# Side-chain replacements in a minibinder against a Pseudomonadota acetyltransferase

The target, an acetyltransferase from Pseudomonadota, has this sequence: MSDMSLDLRRSPAQLDDACLDGLADVLFGCVSGGASVSFVEPFTREDARRFFEQKVAPSVASGDSDLLLAVVEGRIAGTVQLACDTPPNQPHRADVRKLLVHPNFRRRGIAEALMREVERLAHERGRSLITLDTREGDSAEQLYLKLGYQILGRIPAYANHPQSGEPEGCTFFYKVLASPGS

The starting design is a 69-residue minibinder with three helices: SNFDNFLAGFEGFSDAERRRFLEAMLDFLQRLLEAIRENRGLSAEQRAEAERAIRDIMAAFEEELAQMQ

Predicted structure:
Amino acid sequence: MSDMSLDLRRSPAQLDDACLDGLADVLFGCVSGGASVSFVEPFTREDARRFFEQKVAPSVASGDSDLLLAVVEGRIAGTVQLACDTPPNQPHRADVRKLLVHPNFRRRGIAEALMREVERLAHERGRSLITLDTREGDSAEQLYLKLGYQILGRIPAYANHPQSGEPEGCTFFYKVLASPGS
Amino acid sequence: SNFDNFLAGFEGFSDAERRRFLEAMLDFLQRLLEAIRENRGLSAEQRAEAERAIRDIMAAFEEELAQMQ
Repeated sequence: MSDMSLDLRRSPAQLDDACLDGLADVLFGCVSGGASVSFVEPFTREDARRFFEQKVAPSVASGDSDLLLAVVEGRIAGTVQLACDTPPNQPHRADVRKLLVHPNFRRRGIAEALMREVERLAHERGRSLITLDTREGDSAEQLYLKLGYQILGRIPAYANHPQSGEPEGCTFFYKVLASPGS
Repeated sequence: SNFDNFLAGFEGFSDAERRRFLEAMLDFLQRLLEAIRENRGLSAEQRAEAERAIRDIMAAFEEELAQMQ
């Protein structure tokens, strides 16, 4: 078996150009492959960079979200976000968003590693209830079930398919993290 | 079943903690319901189907909360 060096990092508050370019490559690769990530074609690499620069970077800088990076041989291979911008009456919930692994780095346990780290981060942030969703039937459903997430429900016509633009159903998941020590 | 999976997610928590989590989930589901009702890209049939799915989930949570009295 090859010995892949996987480095999990929490992004700095300010994302530099190299980081934004690497994140853009991951998102562009996923959207081009038809992943359900809230984007539809036509979608360019510059669109992907703009998303991280204009939507994600400000949220990270403000502390509303955390951005995790999976780095392999100096390249960003995957990412996930922990969004703590929940309503004031839900200070204990966080949303996990945009779990992405570049197609060239799939089947190496990167998505699982990112999810385990995002749960540790949620615990550090006092967020004991995690919610997330994915396209109904997406392979990520099996990962979330393996990690102990529970199906909240399946909601038809929740999001649009990135290639066709047609409405498609989403499976919503939740997980209550282990009881806090206090 | 989804109901069994739902209950498994709360094993080991106190009644107070379980109530708090169930109430947060109901608030989240209420926001989803409102978003579906306002989604002008859905047909009436698509909207009704999505609303029914959300309401069925909410009903299960409401039943669990009622049993914790």

The site lies mainly on the target's strands, including Arg93, Leu129, Thr131, Gln150 to Ile155, Tyr158, Phe172, Tyr174 and Val176. Loops contribute residues such as Pro87, Asn89, Gln90, His92 and Pro156. Every structure and binding outcome here is a prediction drawn from a modeled interface, and none is measured. The starting design cannot be placed reliably on the target, and it serves as the initial best design so far.

## p.Ile54Val

Replacing Ile54 in binder helix 3 with valine leaves predicted binding about the same. The valine, shorter by one carbon, rests against target Ile155, but the starting design offers no dependable contacts for comparison. Ile54 stays.

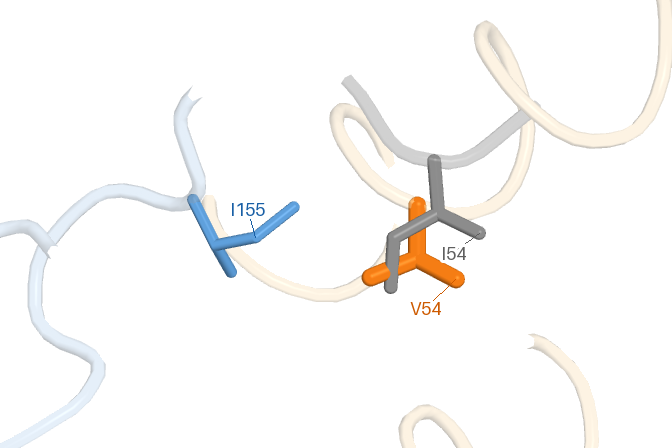
The p.Ile54Val replacement, with the old side chain in gray, the new one in orange and target Ile155 in blue. In every panel, a dashed line is a polar contact in that particular model; the text follows the consensus of the predictions, so the two can differ.

## p.Leu42Val

The calculation is largely indifferent to p.Leu42Val, in a binder loop. Val42 lies against target Ala157 and Pro167, a chemically reasonable nonpolar pairing that brings no evident advantage over the starting design. Leu42 is retained.

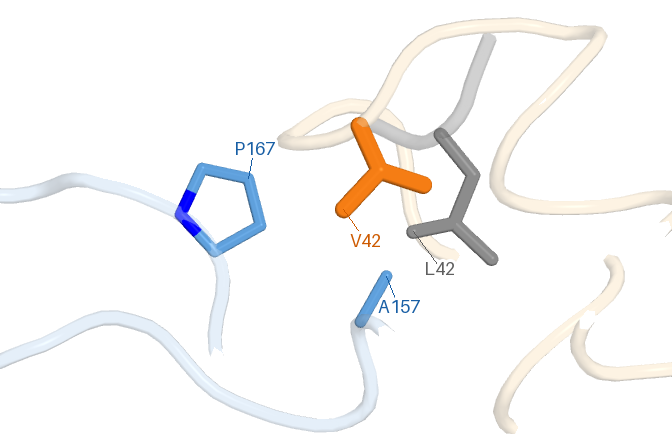
The p.Leu42Val replacement with target Ala157 and Pro167.

## p.Ile36Leu

The p.Ile36Leu variant, altered in helix 2, is predicted to bind about as well as the starting design. Leu36 meets target Tyr158. Leucine and isoleucine differ in branching but share their size and nonpolar character, which may explain the tie. The replacement is not carried forward.

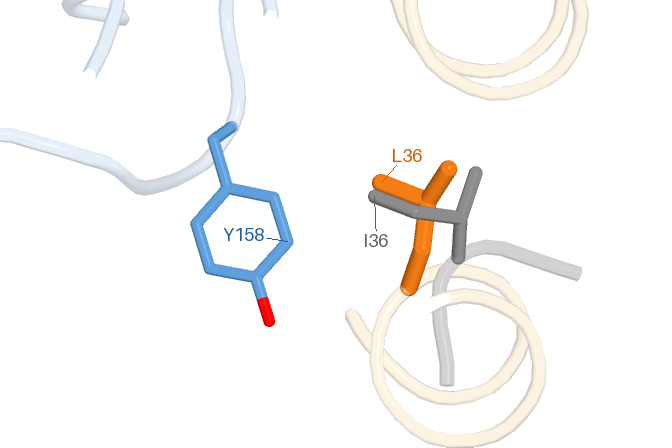
The p.Ile36Leu replacement with target Tyr158.

## p.Met25Phe

The helix 2 replacement p.Met25Phe is disfavored by the calculation. Neither version has a reliable position on the target, so contacts cannot explain the result. A rigid ring may be harder to accommodate than flexible methionine, and Met25 remains.

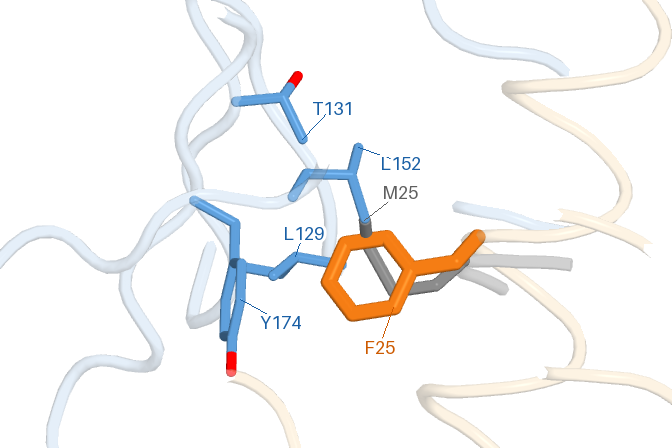
The p.Met25Phe replacement with target Leu129, Thr131, Leu152 and Tyr174.

## p.Gly9Ser

With p.Gly9Ser in helix 1, the binder is predicted to bind more tightly. The previously uncertain complex now has a defined arrangement, with Ser9 against target Val176. Serine supplies a small side chain and restricts the backbone more than glycine does, so it may both add contact and steady the helix. This variant becomes the best design so far.

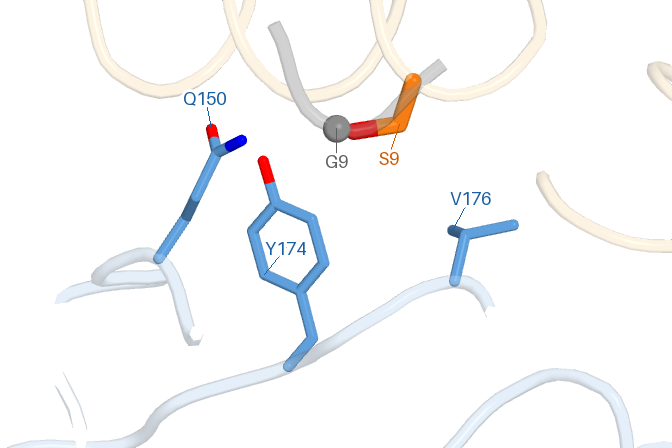
The p.Gly9Ser replacement with target Gln150, Tyr174 and Val176.

## p.Ala24Tyr

Introducing p.Ala24Tyr into helix 2 of the Ser9 design is predicted to impair binding. Ala24 sits against target Gln90 and His92, whereas tyrosine keeps only the histidine contact. Binder Arg20 and Phe21 also lose their packing against target His92, suggesting that the bulky ring disturbs the fit of the helix along this loop. Ala24 is kept.

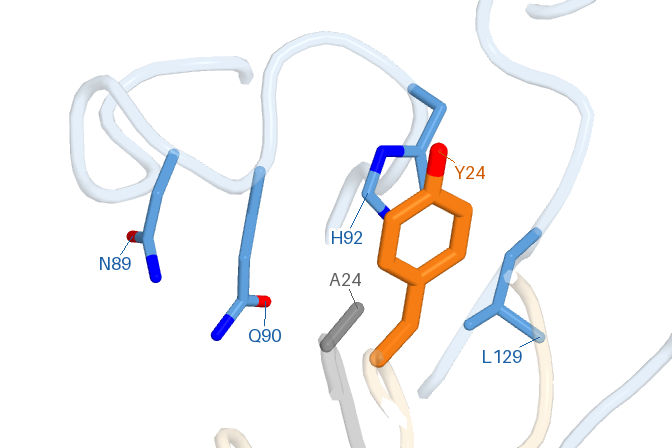
The p.Ala24Tyr replacement with target Asn89, Gln90, His92 and Leu129.

## p.Arg31Glu

The p.Arg31Glu variant, which reverses a charge in helix 2, is predicted to bind far more tightly. Arg31 contacts target Pro87 but holds its positive charge close to that of target Arg93. Glu31 instead forms a salt bridge with that arginine. Turning a repulsion into an attraction probably accounts for the size of the gain. The best design so far now carries Ser9 and Glu31.

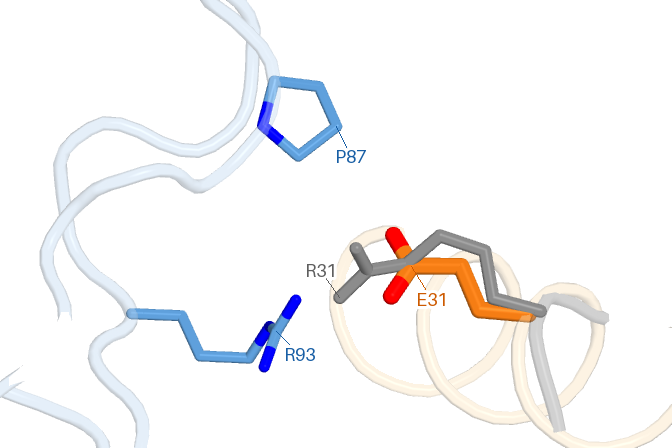
The p.Arg31Glu replacement with target Pro87 and Arg93.

## p.Ala24Asp

In this new background, the calculation disfavors p.Ala24Asp. Alanine rests on target His92, while aspartate only grazes target Asn89, Gln90, His92 and Leu129. Binder Phe13 gains contact with target Val176, but binder Phe21 again parts from target His92. Together with the tyrosine variant, this suggests that a small side chain best seats this part of helix 2. Ala24 stays.

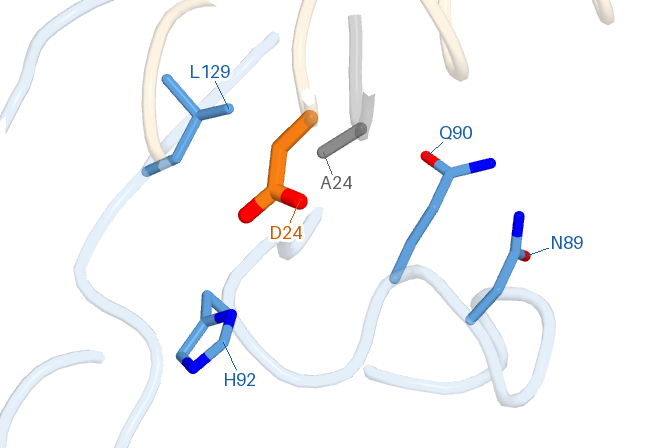
The p.Ala24Asp replacement with target Asn89, Gln90, His92 and Leu129.

## p.Phe13Tyr

Weaker binding is predicted for p.Phe13Tyr, in the loop after helix 1. Phe13 only brushes target Val176. Tyrosine lies against target Val176, Ala178 and Ser179 and hydrogen bonds to the target backbone at Leu177 and Ser179. These added contacts do not explain the loss, and they show that a more extensive interface need not rank higher. Phe13 is retained.

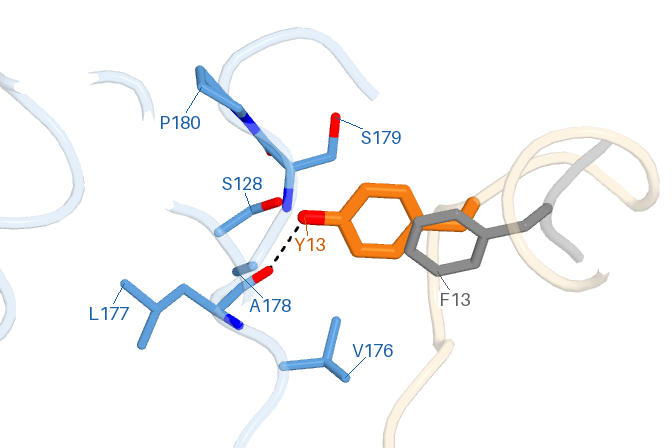
The p.Phe13Tyr replacement with target Ser128 and Val176 through Pro180.

## p.Asn2Asp

Near the start of helix 1, p.Asn2Asp is predicted to impair binding. Both side chains touch target Ile151, so the contacts leave the difference unexplained. One possibility is that a charged carboxylate is less suitable than a neutral amide beside this nonpolar residue. The design keeps Asn2.

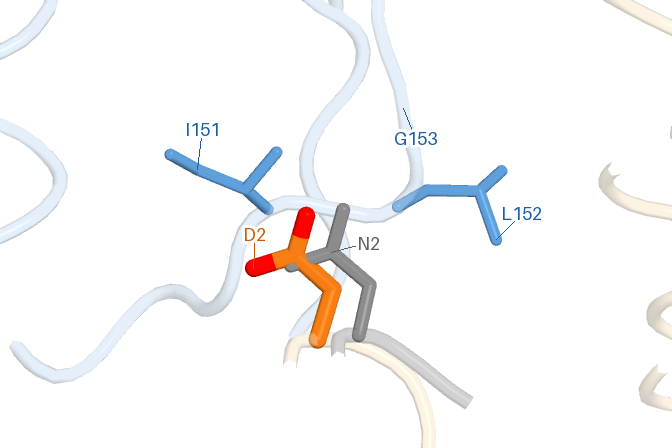
The p.Asn2Asp replacement with target Ile151, Leu152 and Gly153.

## p.Phe28Glu

The helix 2 variant p.Phe28Glu is predicted to bind far more weakly. Phe28 nestles among target Arg93, Thr131, Leu152 and Phe172, and with glutamate the binder can no longer be positioned with confidence. The ring probably anchors the interface on a largely nonpolar patch. Although an acid at binder position 31 pairs well with target Arg93, that nearby charge apparently cannot compensate here. Phe28 remains.

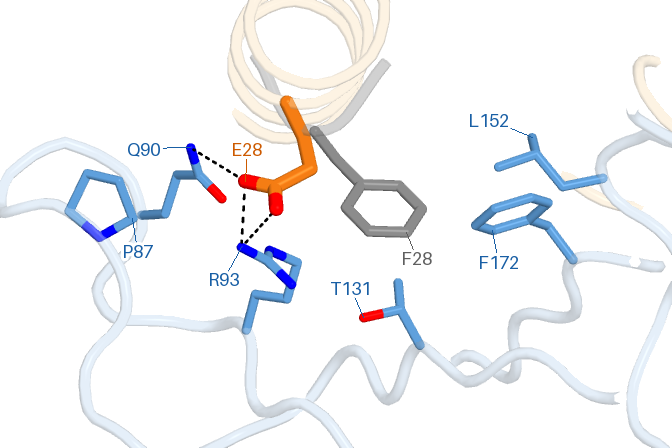
The p.Phe28Glu replacement with target residues including Arg93, Thr131, Leu152 and Phe172.

## p.Leu42Pro

The loop replacement p.Leu42Pro is disfavored by the calculation. Leucine's packing against target Pro167 gives way to marginal contact with target Ala157 and Asn160. Since valine reaches that target proline and is neutral in the starting design, the loss may reflect proline's shape and backbone constraint more than its smaller size. Leu42 stays.

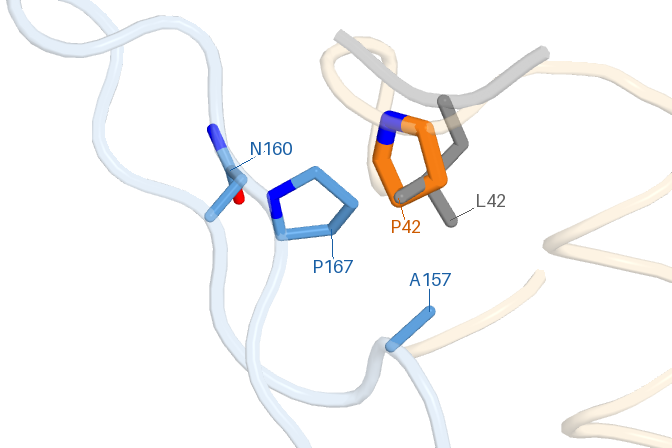
The p.Leu42Pro replacement with target Ala157, Asn160 and Pro167.

## p.Gly41Met

Predicted binding is essentially unchanged by p.Gly41Met in the same loop. Glycine has no consistent partner, whereas methionine reaches target Asn160, and binder Phe13 gains contact with target Val176. A flexible nonpolar chain beside a polar amide may contribute little. The best design so far keeps Gly41.

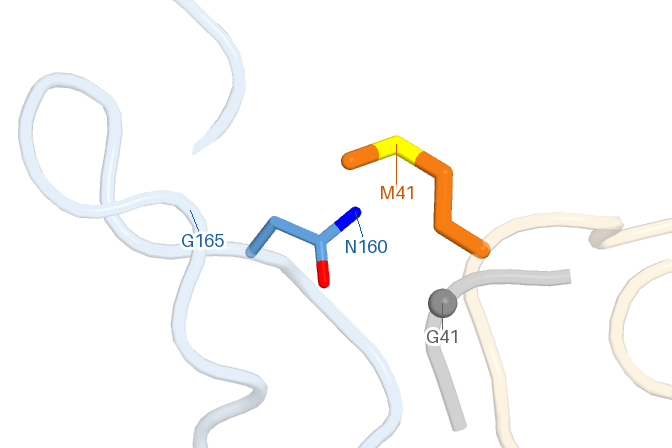
The p.Gly41Met replacement with target Asn160 and Gly165.

## p.Asn5Val

In helix 1, p.Asn5Val is predicted to impair binding severely. Asn5 makes only glancing contact with target Gln150 and Tyr174. Valine settles against that glutamine, and binder Phe13 gains contact with target Val176, so the contacts do not account for so large a loss. Valine's branched side chain might fit the helix poorly, or a polar group might be needed here. Asn5 is kept.

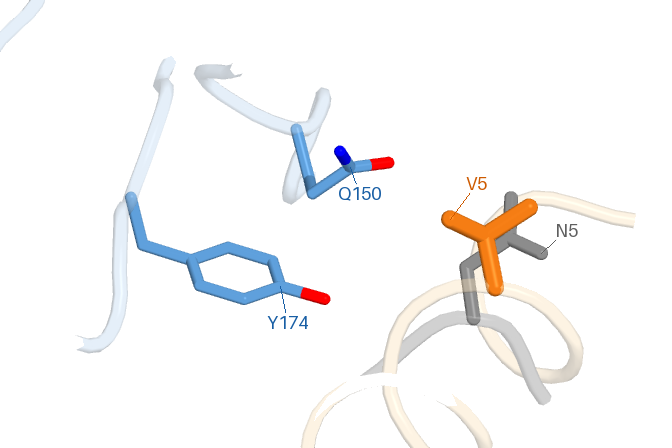
The p.Asn5Val replacement with target Gln150 and Tyr174.

## p.Phe10Leu

The calculation favors p.Phe10Leu, also in helix 1. Leucine preserves phenylalanine's contact with target Val176, and binder Phe13 now packs there too. The smaller side chain may let the helix and following loop fit more snugly. The Phe13 contact alone is unlikely to be the explanation, because it also appears in neutral and disfavored variants. Leu10 joins Ser9 and Glu31 in the best design so far.

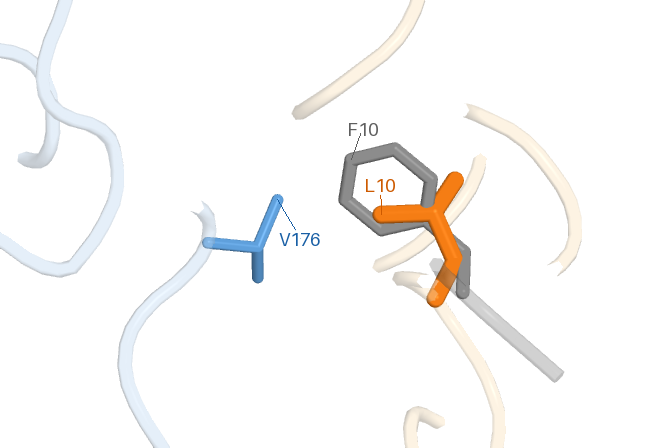
The p.Phe10Leu replacement with target Val176.

## p.Ile57Met

Adding p.Ile57Met in helix 3 makes little difference to predicted binding. Methionine keeps isoleucine's contacts with target Leu152 and Gly153 and extends to target Ile155, which binder Leu32 now also touches. Either nonpolar side chain seems adequate to cover this part of the strand, and Ile57 stays.

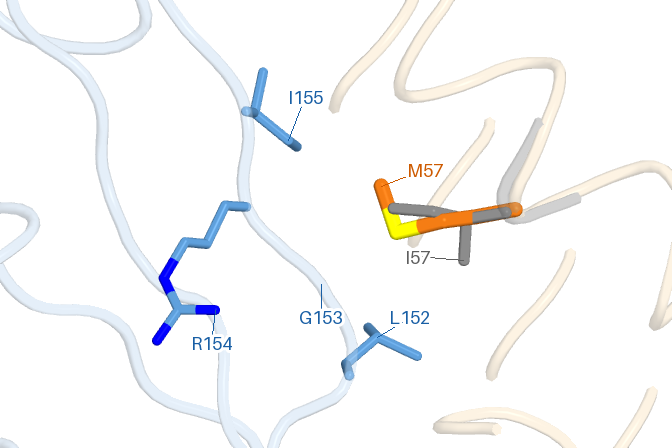
The p.Ile57Met replacement with target Leu152, Gly153, Arg154 and Ile155.

## The design with p.Gly9Ser, p.Phe10Leu and p.Arg31Glu

The best design overall combines these three replacements. It has a confidently modeled interface and is predicted to bind far more tightly than the starting design.

Its sequence is: SNFDNFLASLEGFSDAERRRFLEAMLDFLQELLEAIRENRGLSAEQRAEAERAIRDIMAAFEEELAQMQ

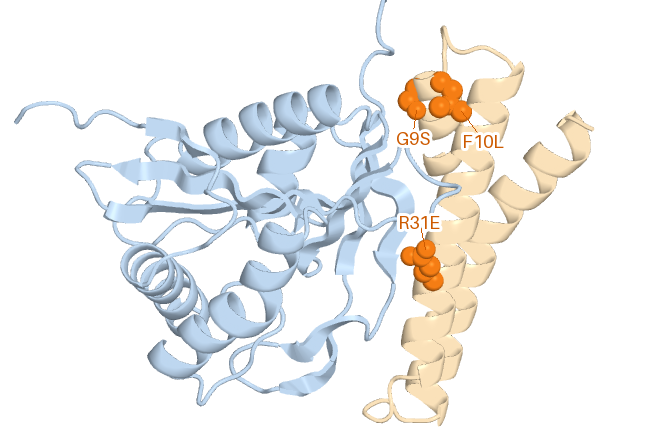
The whole final complex, with the target in pale blue, the binder in pale orange and the side chains that differ from the start as orange spheres.

## What the predictions favor against this target

The predictions favor a nonpolar face on binder helix 2, flanked by matched polar groups. At its center, aromatic Phe28 covers target Arg93, Thr131, Leu152 and Phe172, while binder Phe21 and flexible Met25 extend the packing over target Leu129 and its neighbors. An acidic side chain at binder position 31 pairs with target Arg93, and binder Asp27 hydrogen bonds to target Asn89. Beside the target's Gln90 and His92 loop, small alanine is preferred at binder position 24.

Around target Val176, the favored binder residues are Ser9, Leu10 and Phe13, with neutral asparagines at positions 2 and 5. Binder Phe6 meets target Tyr174 through packing and a backbone hydrogen bond. Elsewhere, binder Leu32 and Ile36 cover target Tyr158, binder Leu42 reaches target Pro167, and binder Ile54, Ile57 and Phe61 line the target strand from Leu152 to Ile155. Conservative nonpolar replacements at binder positions 36, 42, 54 and 57 are about neutral, although the first three are compared only in the poorly defined starting complex. Roles for unvaried positions rest on the modeled structure alone.

The calculation argues most strongly against a positive charge at binder position 31, an acid in place of Phe28 and valine at position 5. It also disfavors aspartate at 2, glycine at 9, phenylalanine at 10 or 25, tyrosine at 13, a bulky or acidic residue at 24 and proline at 42. Matching charge and side-chain size to the local surface is a better guide to predicted binding here than simply adding contacts.